Editing a minibinder against an Arm DNA-binding domain-containing protein

Our target was an Arm DNA-binding domain-containing protein from an unclassified Dyadobacter.

Target sequence, possibly one domain of the protein: MSLTTKFILAIKDKEDNAEHPIMLRIIIDRKNQLVSTKKASKQEYWLNKEQQVARSHPKHKEINLLLRTIVSELDFLVISEGKKGKRPTFDEIKALVRNLTGGNSEPERKSLYNLFEDLLLNSLS

Starting binder sequence: MSPFELLLFNILDTAEDEKDPEFIKKVRKRLKKLSKKGKKLKSKKDAKRLHSSVYNAMFAFAGGTQEAFIKDLDKIINQ

Predicted starting complex, target first:
Amino acid sequence: MSLTTKFILAIKDKEDNAEHPIMLRIIIDRKNQLVSTKKASKQEYWLNKEQQVARSHPKHKEINLLLRTIVSELDFLVISEGKKGKRPTFDEIKALVRNLTGGNSEPERKSLYNLFEDLLLNSLS
Amino acid sequence: MSPFELLLFNILDTAEDEKDPEFIKKVRKRLKKLSKKGKKLKSKKDAKRLHSSVYNAMFAFAGGTQEAFIKDLDKIINQ
Repeated sequence: MSLTTKFILAIKDKEDNAEHPIMLRIIIDRKNQLVSTKKASKQEYWLNKEQQVARSHPKHKEINLLLRTIVSELDFLVISEGKKGKRPTFDEIKALVRNLTGGNSEPERKSLYNLFEDLLLNSLS
Repeated sequence: MSPFELLLFNILDTAEDEKDPEFIKKVRKRLKKLSKKGKKLKSKKDAKRLHSSVYNAMFAFAGGTQEAFIKDLDKIINQ
């Protein structure tokens, strides 16, 4: 049984100057799935070997921080599930990426700060 | 590398990471045919259509099966 992940530039459009989605490719036991990072890049900026965008990309700091964070969080998930004698599922990995990119498919526990902020923003009127 | 060639590379890389030697062989054969088909196209419209067809097959392969993917590639090659 195997688990590998890799970022790919999903070359959606033949045009050279198009913005292409950066996707996480997940492979478990000869099955693959894709999940969006919600980031995109022109082909000229994508460094496939380095798994990041070039420093010349206008948003390279934001994009590359997100990609590194996804990898770090996935490593923690693999270790945590491994302690239980398991591997992450497609759904768990997709949820991890969606949480890091601001998309939620399910309710997540909020940090205490976010909860207090929500209460404060909902003024007593 | 052209956008179409990078798309074909992504497909090959995916197949190689699934670590099924017979599937990899089948995919390599079809990607070679698709590369040749792309180089022979005379119109920009036909090239975009080929690219979109291959892209859609790759996306359907995500969450699909190896057998269905091979059939999808064969349909595109034989169009």

Every structure and binding outcome here came from calculation, and none was measured.

The first design made the binder edits T14->L + E18->R, both in helix 1. T14 had hydrogen-bonded to target R25, while E18 had rested against target I27 and R30 and hydrogen-bonded to N32. The predicted effect was negative. The arginine kept a bond to N32, but the leucine could only lie against R25, and binder D13 lost its salt bridges to target K6 and R25. Disturbing that polar network was a plausible cost, and the starting sequence remained the running best.

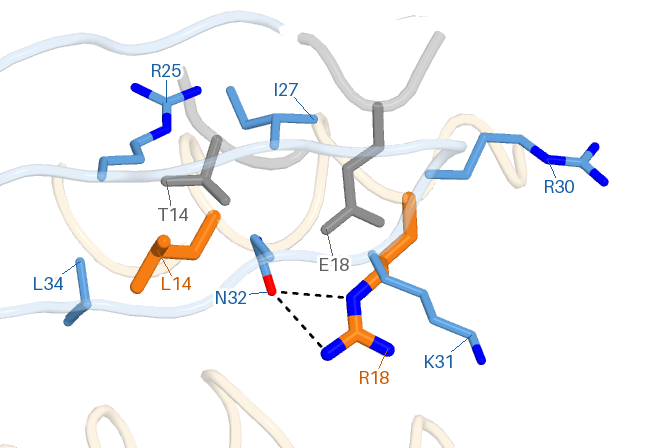
T14->L + E18->R near target R25, I27, R30 and N32, with old side chains gray, new ones orange and target residues blue. In every panel, a dashed line is a polar contact in that particular model; the discussion ignores those that don't recur across predictions.

Next came D17->L + E18->R. Binder D17 had formed a salt bridge with target R25 and, like E18, touched target I27. The calculation strongly disfavored the pair. It could not place the binder reliably, so there were no new contacts to read. Removing two acids beside the target's R25 and R30 may have spoiled the charge match.

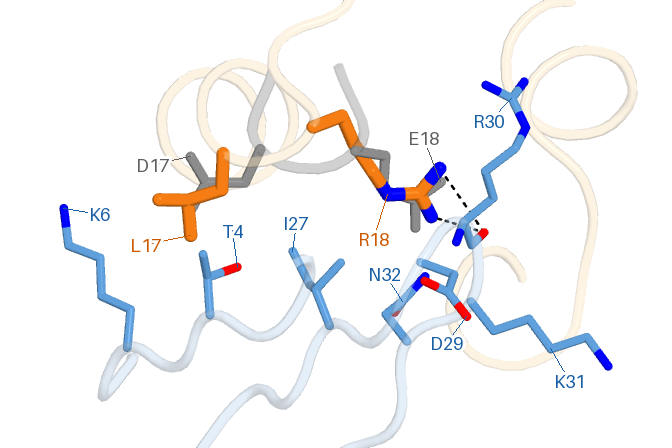
D17->L + E18->R with target K6, I27, R30 and N32.

In binder helix 3, H51->F replaced a histidine that hydrogen-bonded to the backbone of target I11 and lay against target I11, D13 and K14. The predicted effect was strongly negative, and no dependable arrangement of the complex emerged. Phenylalanine offered a ring without histidine's nitrogens, which suggested that the hydrogen bond mattered.

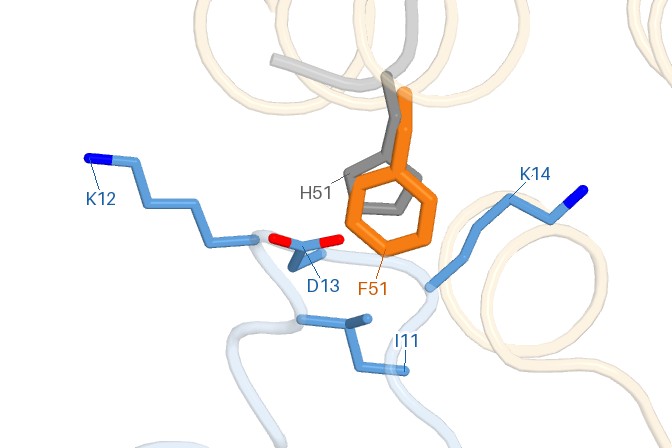
H51->F beside target I11, K12, D13 and K14.

E18->K + K19->Q changed the end of binder helix 1 and the adjoining loop. E18 had contacted target I27, R30 and N32, whereas K19 had only grazed R30. This design was disfavored. Both new residues hydrogen-bonded to R30, and the lysine also bonded to N32, so the contacts did not readily explain the result. Placing a positive charge against R30 may have outweighed those bonds.

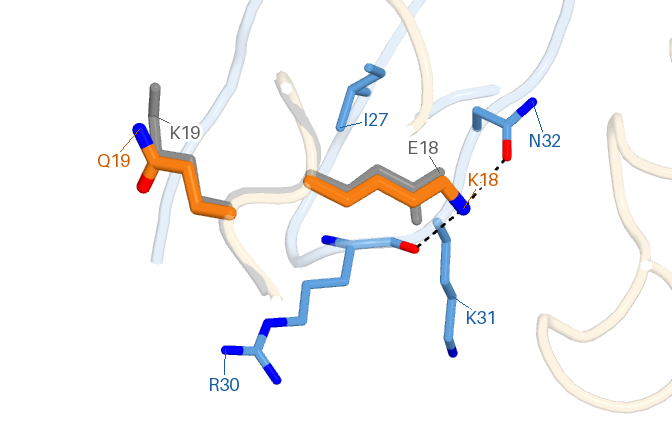
E18->K + K19->Q near target I27, R30, K31 and N32.

E18->Q alone swapped that same glutamate, beside target I27, R30 and N32, for its neutral amide. The predicted effect was positive, and this became the running best. Q18 stayed against I27 and R30 without the bond to N32. Elsewhere, binder F59 met target M23, and the backbone of binder F61 bonded to N32. The benefit may therefore have come from helix 3 settling differently.

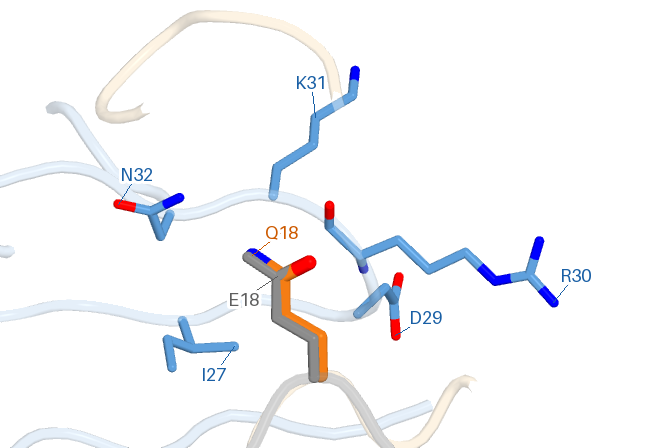
E18->Q with target I27, R30 and N32.

With Q18 carried forward, M58->F altered a binder helix 3 residue that had no lasting contact with the target. The prediction was essentially unchanged. The new ring reached target I8, but that extra hydrophobic contact apparently added little, and methionine stayed.

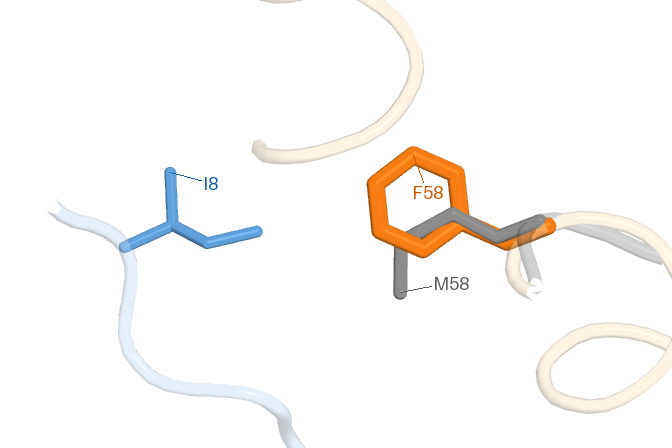
M58->F beside target I8.

I24->T + A47->S + F61->W spanned binder helices 2 and 3. I24 had made no regular target contact, A47 had touched target K14, and F61 had leaned on target N32 and bonded to it through the backbone. The calculation favored the combination, and all three edits entered the running best. T24 remained off the interface, S47 still touched K14, and W61 only brushed N32. Binder Q18, however, gained hydrogen bonds to target N32 and the R30 backbone. Those might explain the gain, though no single edit could be credited.

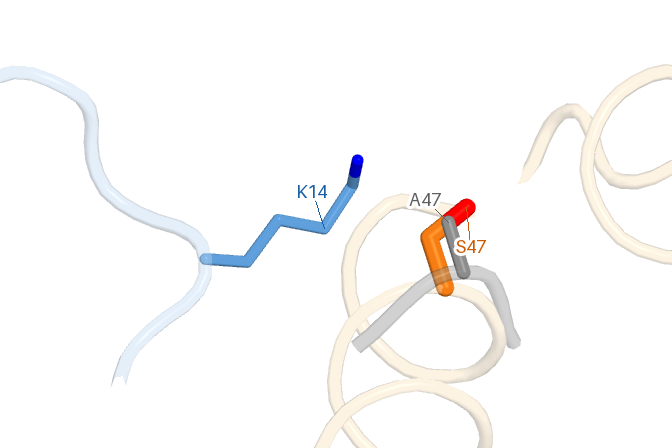
A47->S beside target K14.

The following design combined D17->G + K19->R + W61->L. Of these binder residues, only D17 had a firm partner, through its salt bridge to target R25. The predicted effect was large and negative. The bridge vanished, the new residues made little or no contact, and binder Q18 lost its hold on target I27 and the R30 backbone. Glycine was the likeliest culprit, since it removed a charge and could also have loosened the helix, but it was not tested alone.

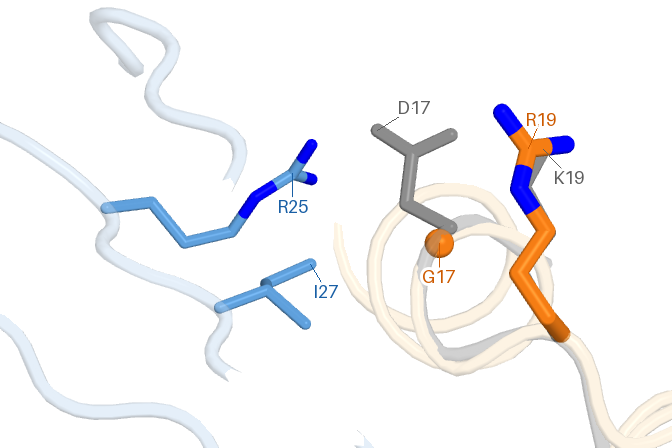
D17->G + K19->R with target R25 and I27.

S53->A removed a hydroxyl from binder helix 3, at a position with no consistent target partner. The calculation was indifferent. Alanine found no partner either, which probably explained the result, and the edit was left behind.

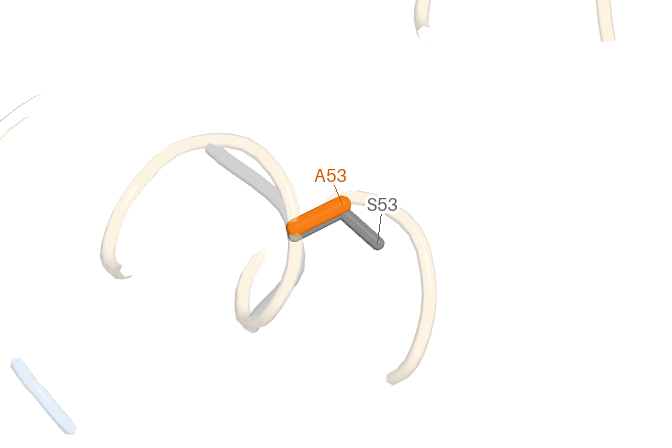
S53->A, with no target residue near enough to draw.

Then came M1->L + Y55->E + A62->V. The backbone of binder M1 had bonded to target Q43, Y55 had covered target A10, I11 and K12, and A62 had touched target Q33 and L34. The set was heavily disfavored. L1 and V62 preserved the old contacts, while E55 formed a salt bridge with K12 but gave up A10 and I11. Binder Q18 also lost its hydrogen bonds. A charge pair seemed a poor substitute for the broad ring, although the other edits may have contributed.

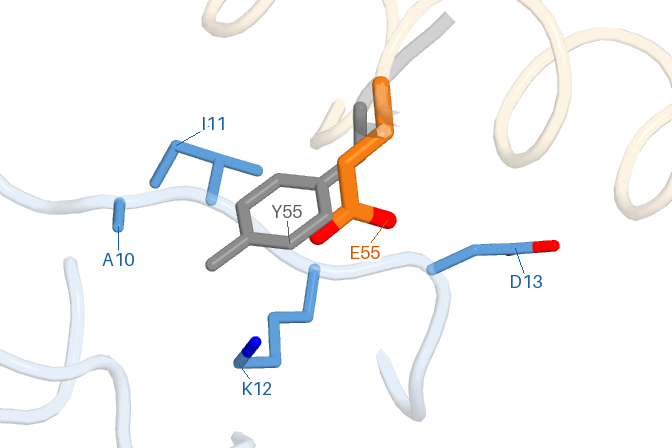
Y55->E near target A10, I11, K12 and D13.

F9->E put an acid in binder helix 1, where phenylalanine had just skimmed target N48. The predicted effect was neutral. E9 held no steady contact, suggesting a peripheral position, and the running best kept F9.

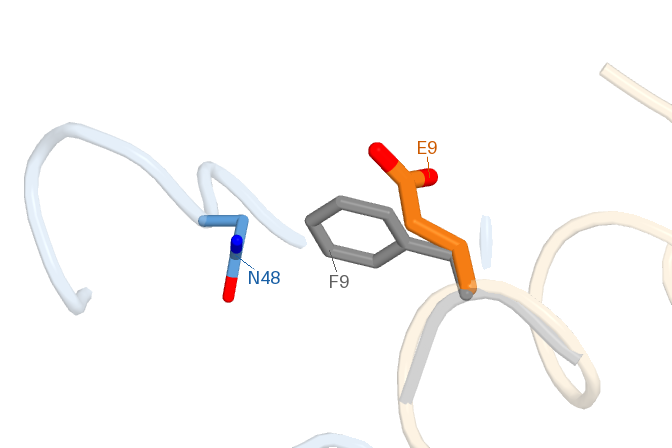
F9->E beside target N48.

A68->E introduced an acid in binder helix 4, where alanine had not engaged the target. Again the prediction hardly moved. The glutamate was presumably too distant to pair with a target charge, and it was not retained.

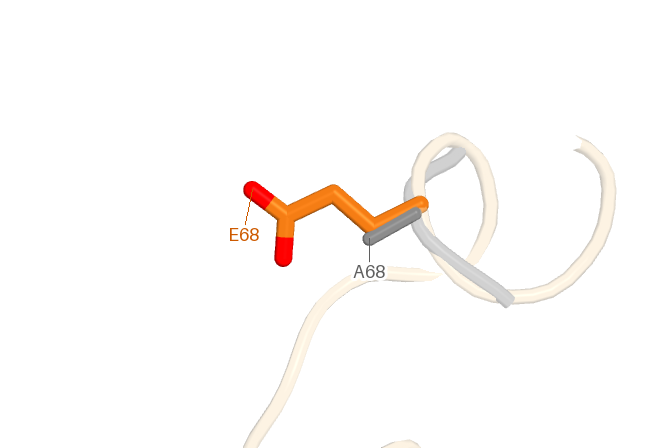
A68->E, with no target residue within drawing range.

L7->R + D13->V returned to binder helix 1. L7 had scarcely reached target I11, while binder D13 had made salt bridges with target K6 and R25. The calculation disfavored this design by a wide margin and gave no trustworthy placement. Valine could not have made those bridges, and arginine added positive charge near a lysine-rich target loop, so either edit could have been responsible.

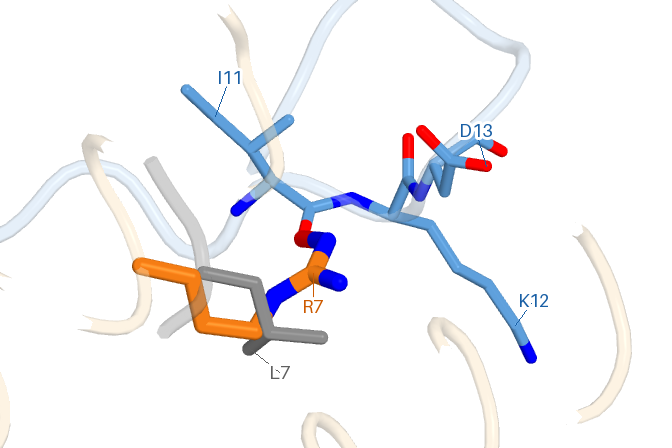
L7->R near target I11, K12 and D13.

L6->F + F59->M changed two hydrophobic binder residues. L6, in helix 1, had touched target I11 and Q43, and F59, in helix 3, had rested on target M23 and L34. Here the predicted effect was positive, and both edits joined the running best. M59 kept the same partners, while F6 kept the leucine's and added target L9, W46 and N48. The larger ring probably filled that patch more fully, though its share could not be separated from the methionine's.

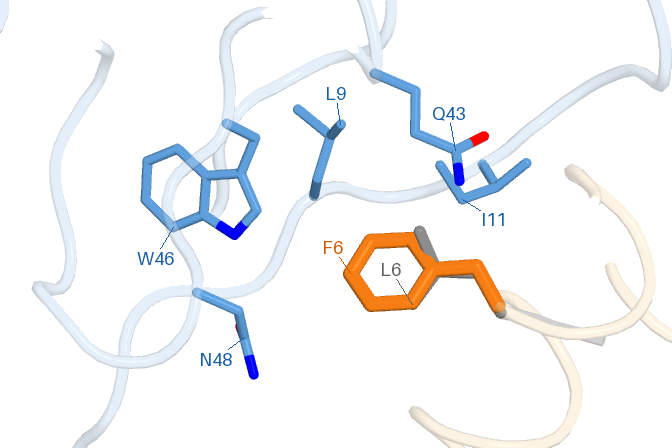
L6->F among target L9, I11, Q43, W46 and N48.

F6->Y added a hydroxyl to the binder ring lying in that patch. It made no appreciable difference to the prediction. Tyrosine hydrogen-bonded to target W46 but lost contact with target L9 and N48, perhaps an even trade, so F6 stayed.

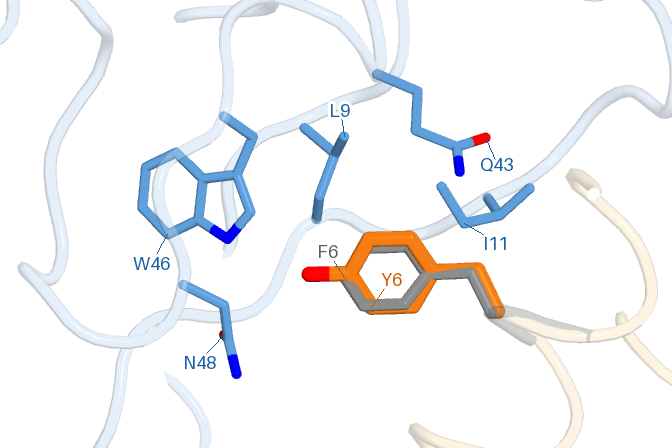
F6->Y among target L9, I11, Q43, W46 and N48.

Another design made the binder edits D20->K + H51->N + Y55->H. D20, in a loop, had formed a salt bridge with target R30, H51 had bonded to the target I11 backbone, and Y55 had lain along target A10 to K12. The predicted effect was negative. K20 brought a like charge close to R30, and N51 touched only target K14. H55 kept the tyrosine's contacts and picked up a bond to the I11 backbone, which may have cushioned the other losses.

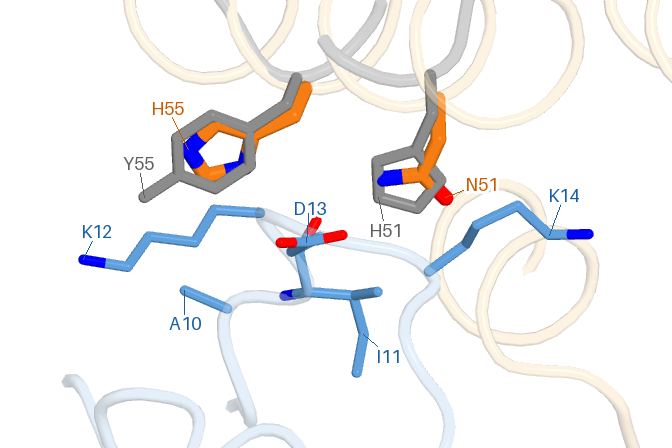
H51->N + Y55->H along target A10, I11, K12, D13 and K14.

L7->Y + H51->Y replaced binder L7, with its glancing contact on target I11, and the histidine bonded to that residue's backbone. The pair was strongly disfavored. Y7 still hardly reached I11, and Y51 retained only target K14, losing the backbone bond. Binder F6 also slipped off target Q43. Together with H51->F, this suggested that a larger ring could not reproduce histidine's fit.

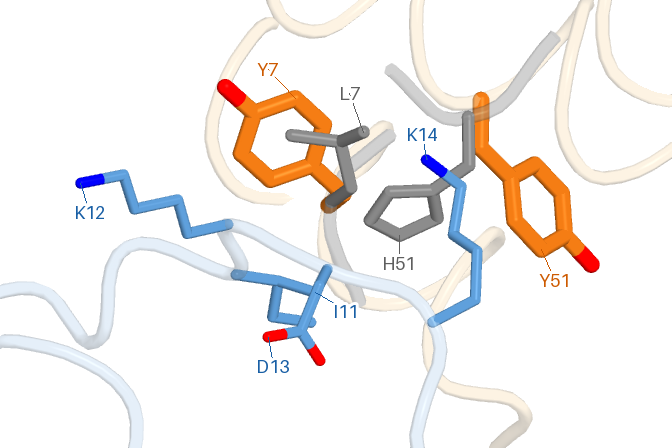
L7->Y + H51->Y near target I11, K12, D13 and K14.

The best design overall thus carried L6->F + E18->Q + I24->T + A47->S + F59->M + F61->W. The calculation favored it greatly over the start and modelled its interface with confidence.

Final binder sequence: MSPFEFLLFNILDTAEDQKDPEFTKKVRKRLKKLSKKGKKLKSKKDSKRLHSSVYNAMMAWAGGTQEAFIKDLDKIINQ

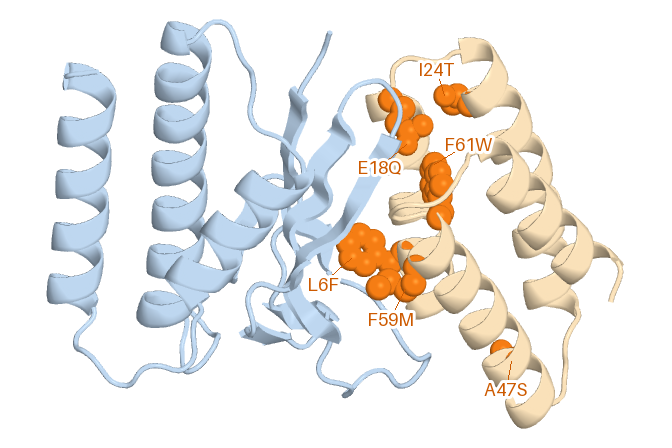
The final complex, with the target pale blue, the binder pale orange and side chains that differ from the start as orange spheres.

So what did this target want? Along binder helix 1 and the following loop, the predictions favored acids at 13, 17 and 20, facing target K6, R25 and R30. They favored neutral glutamine at binder position 18, while N10 and T14 supplied hydrogen bonds to the target's L9 backbone and R25. At binder position 6 they favored an aromatic ring against target I11, Q43 and W46, introduced together with methionine at 59 against target M23 and L34.

In binder helix 3, the predictions favored histidine at 51 for its bond to the target I11 backbone, and tyrosine at 55 across target A10 to K12. The edits at binder positions 9, 53, 58 and 68 changed little. The things to avoid, judging mostly from combined edits, were removing the interface acids, placing positive charge beside target R30, and, on the binder, trading T14 for leucine, H51 for a bigger ring or Y55 for an acid.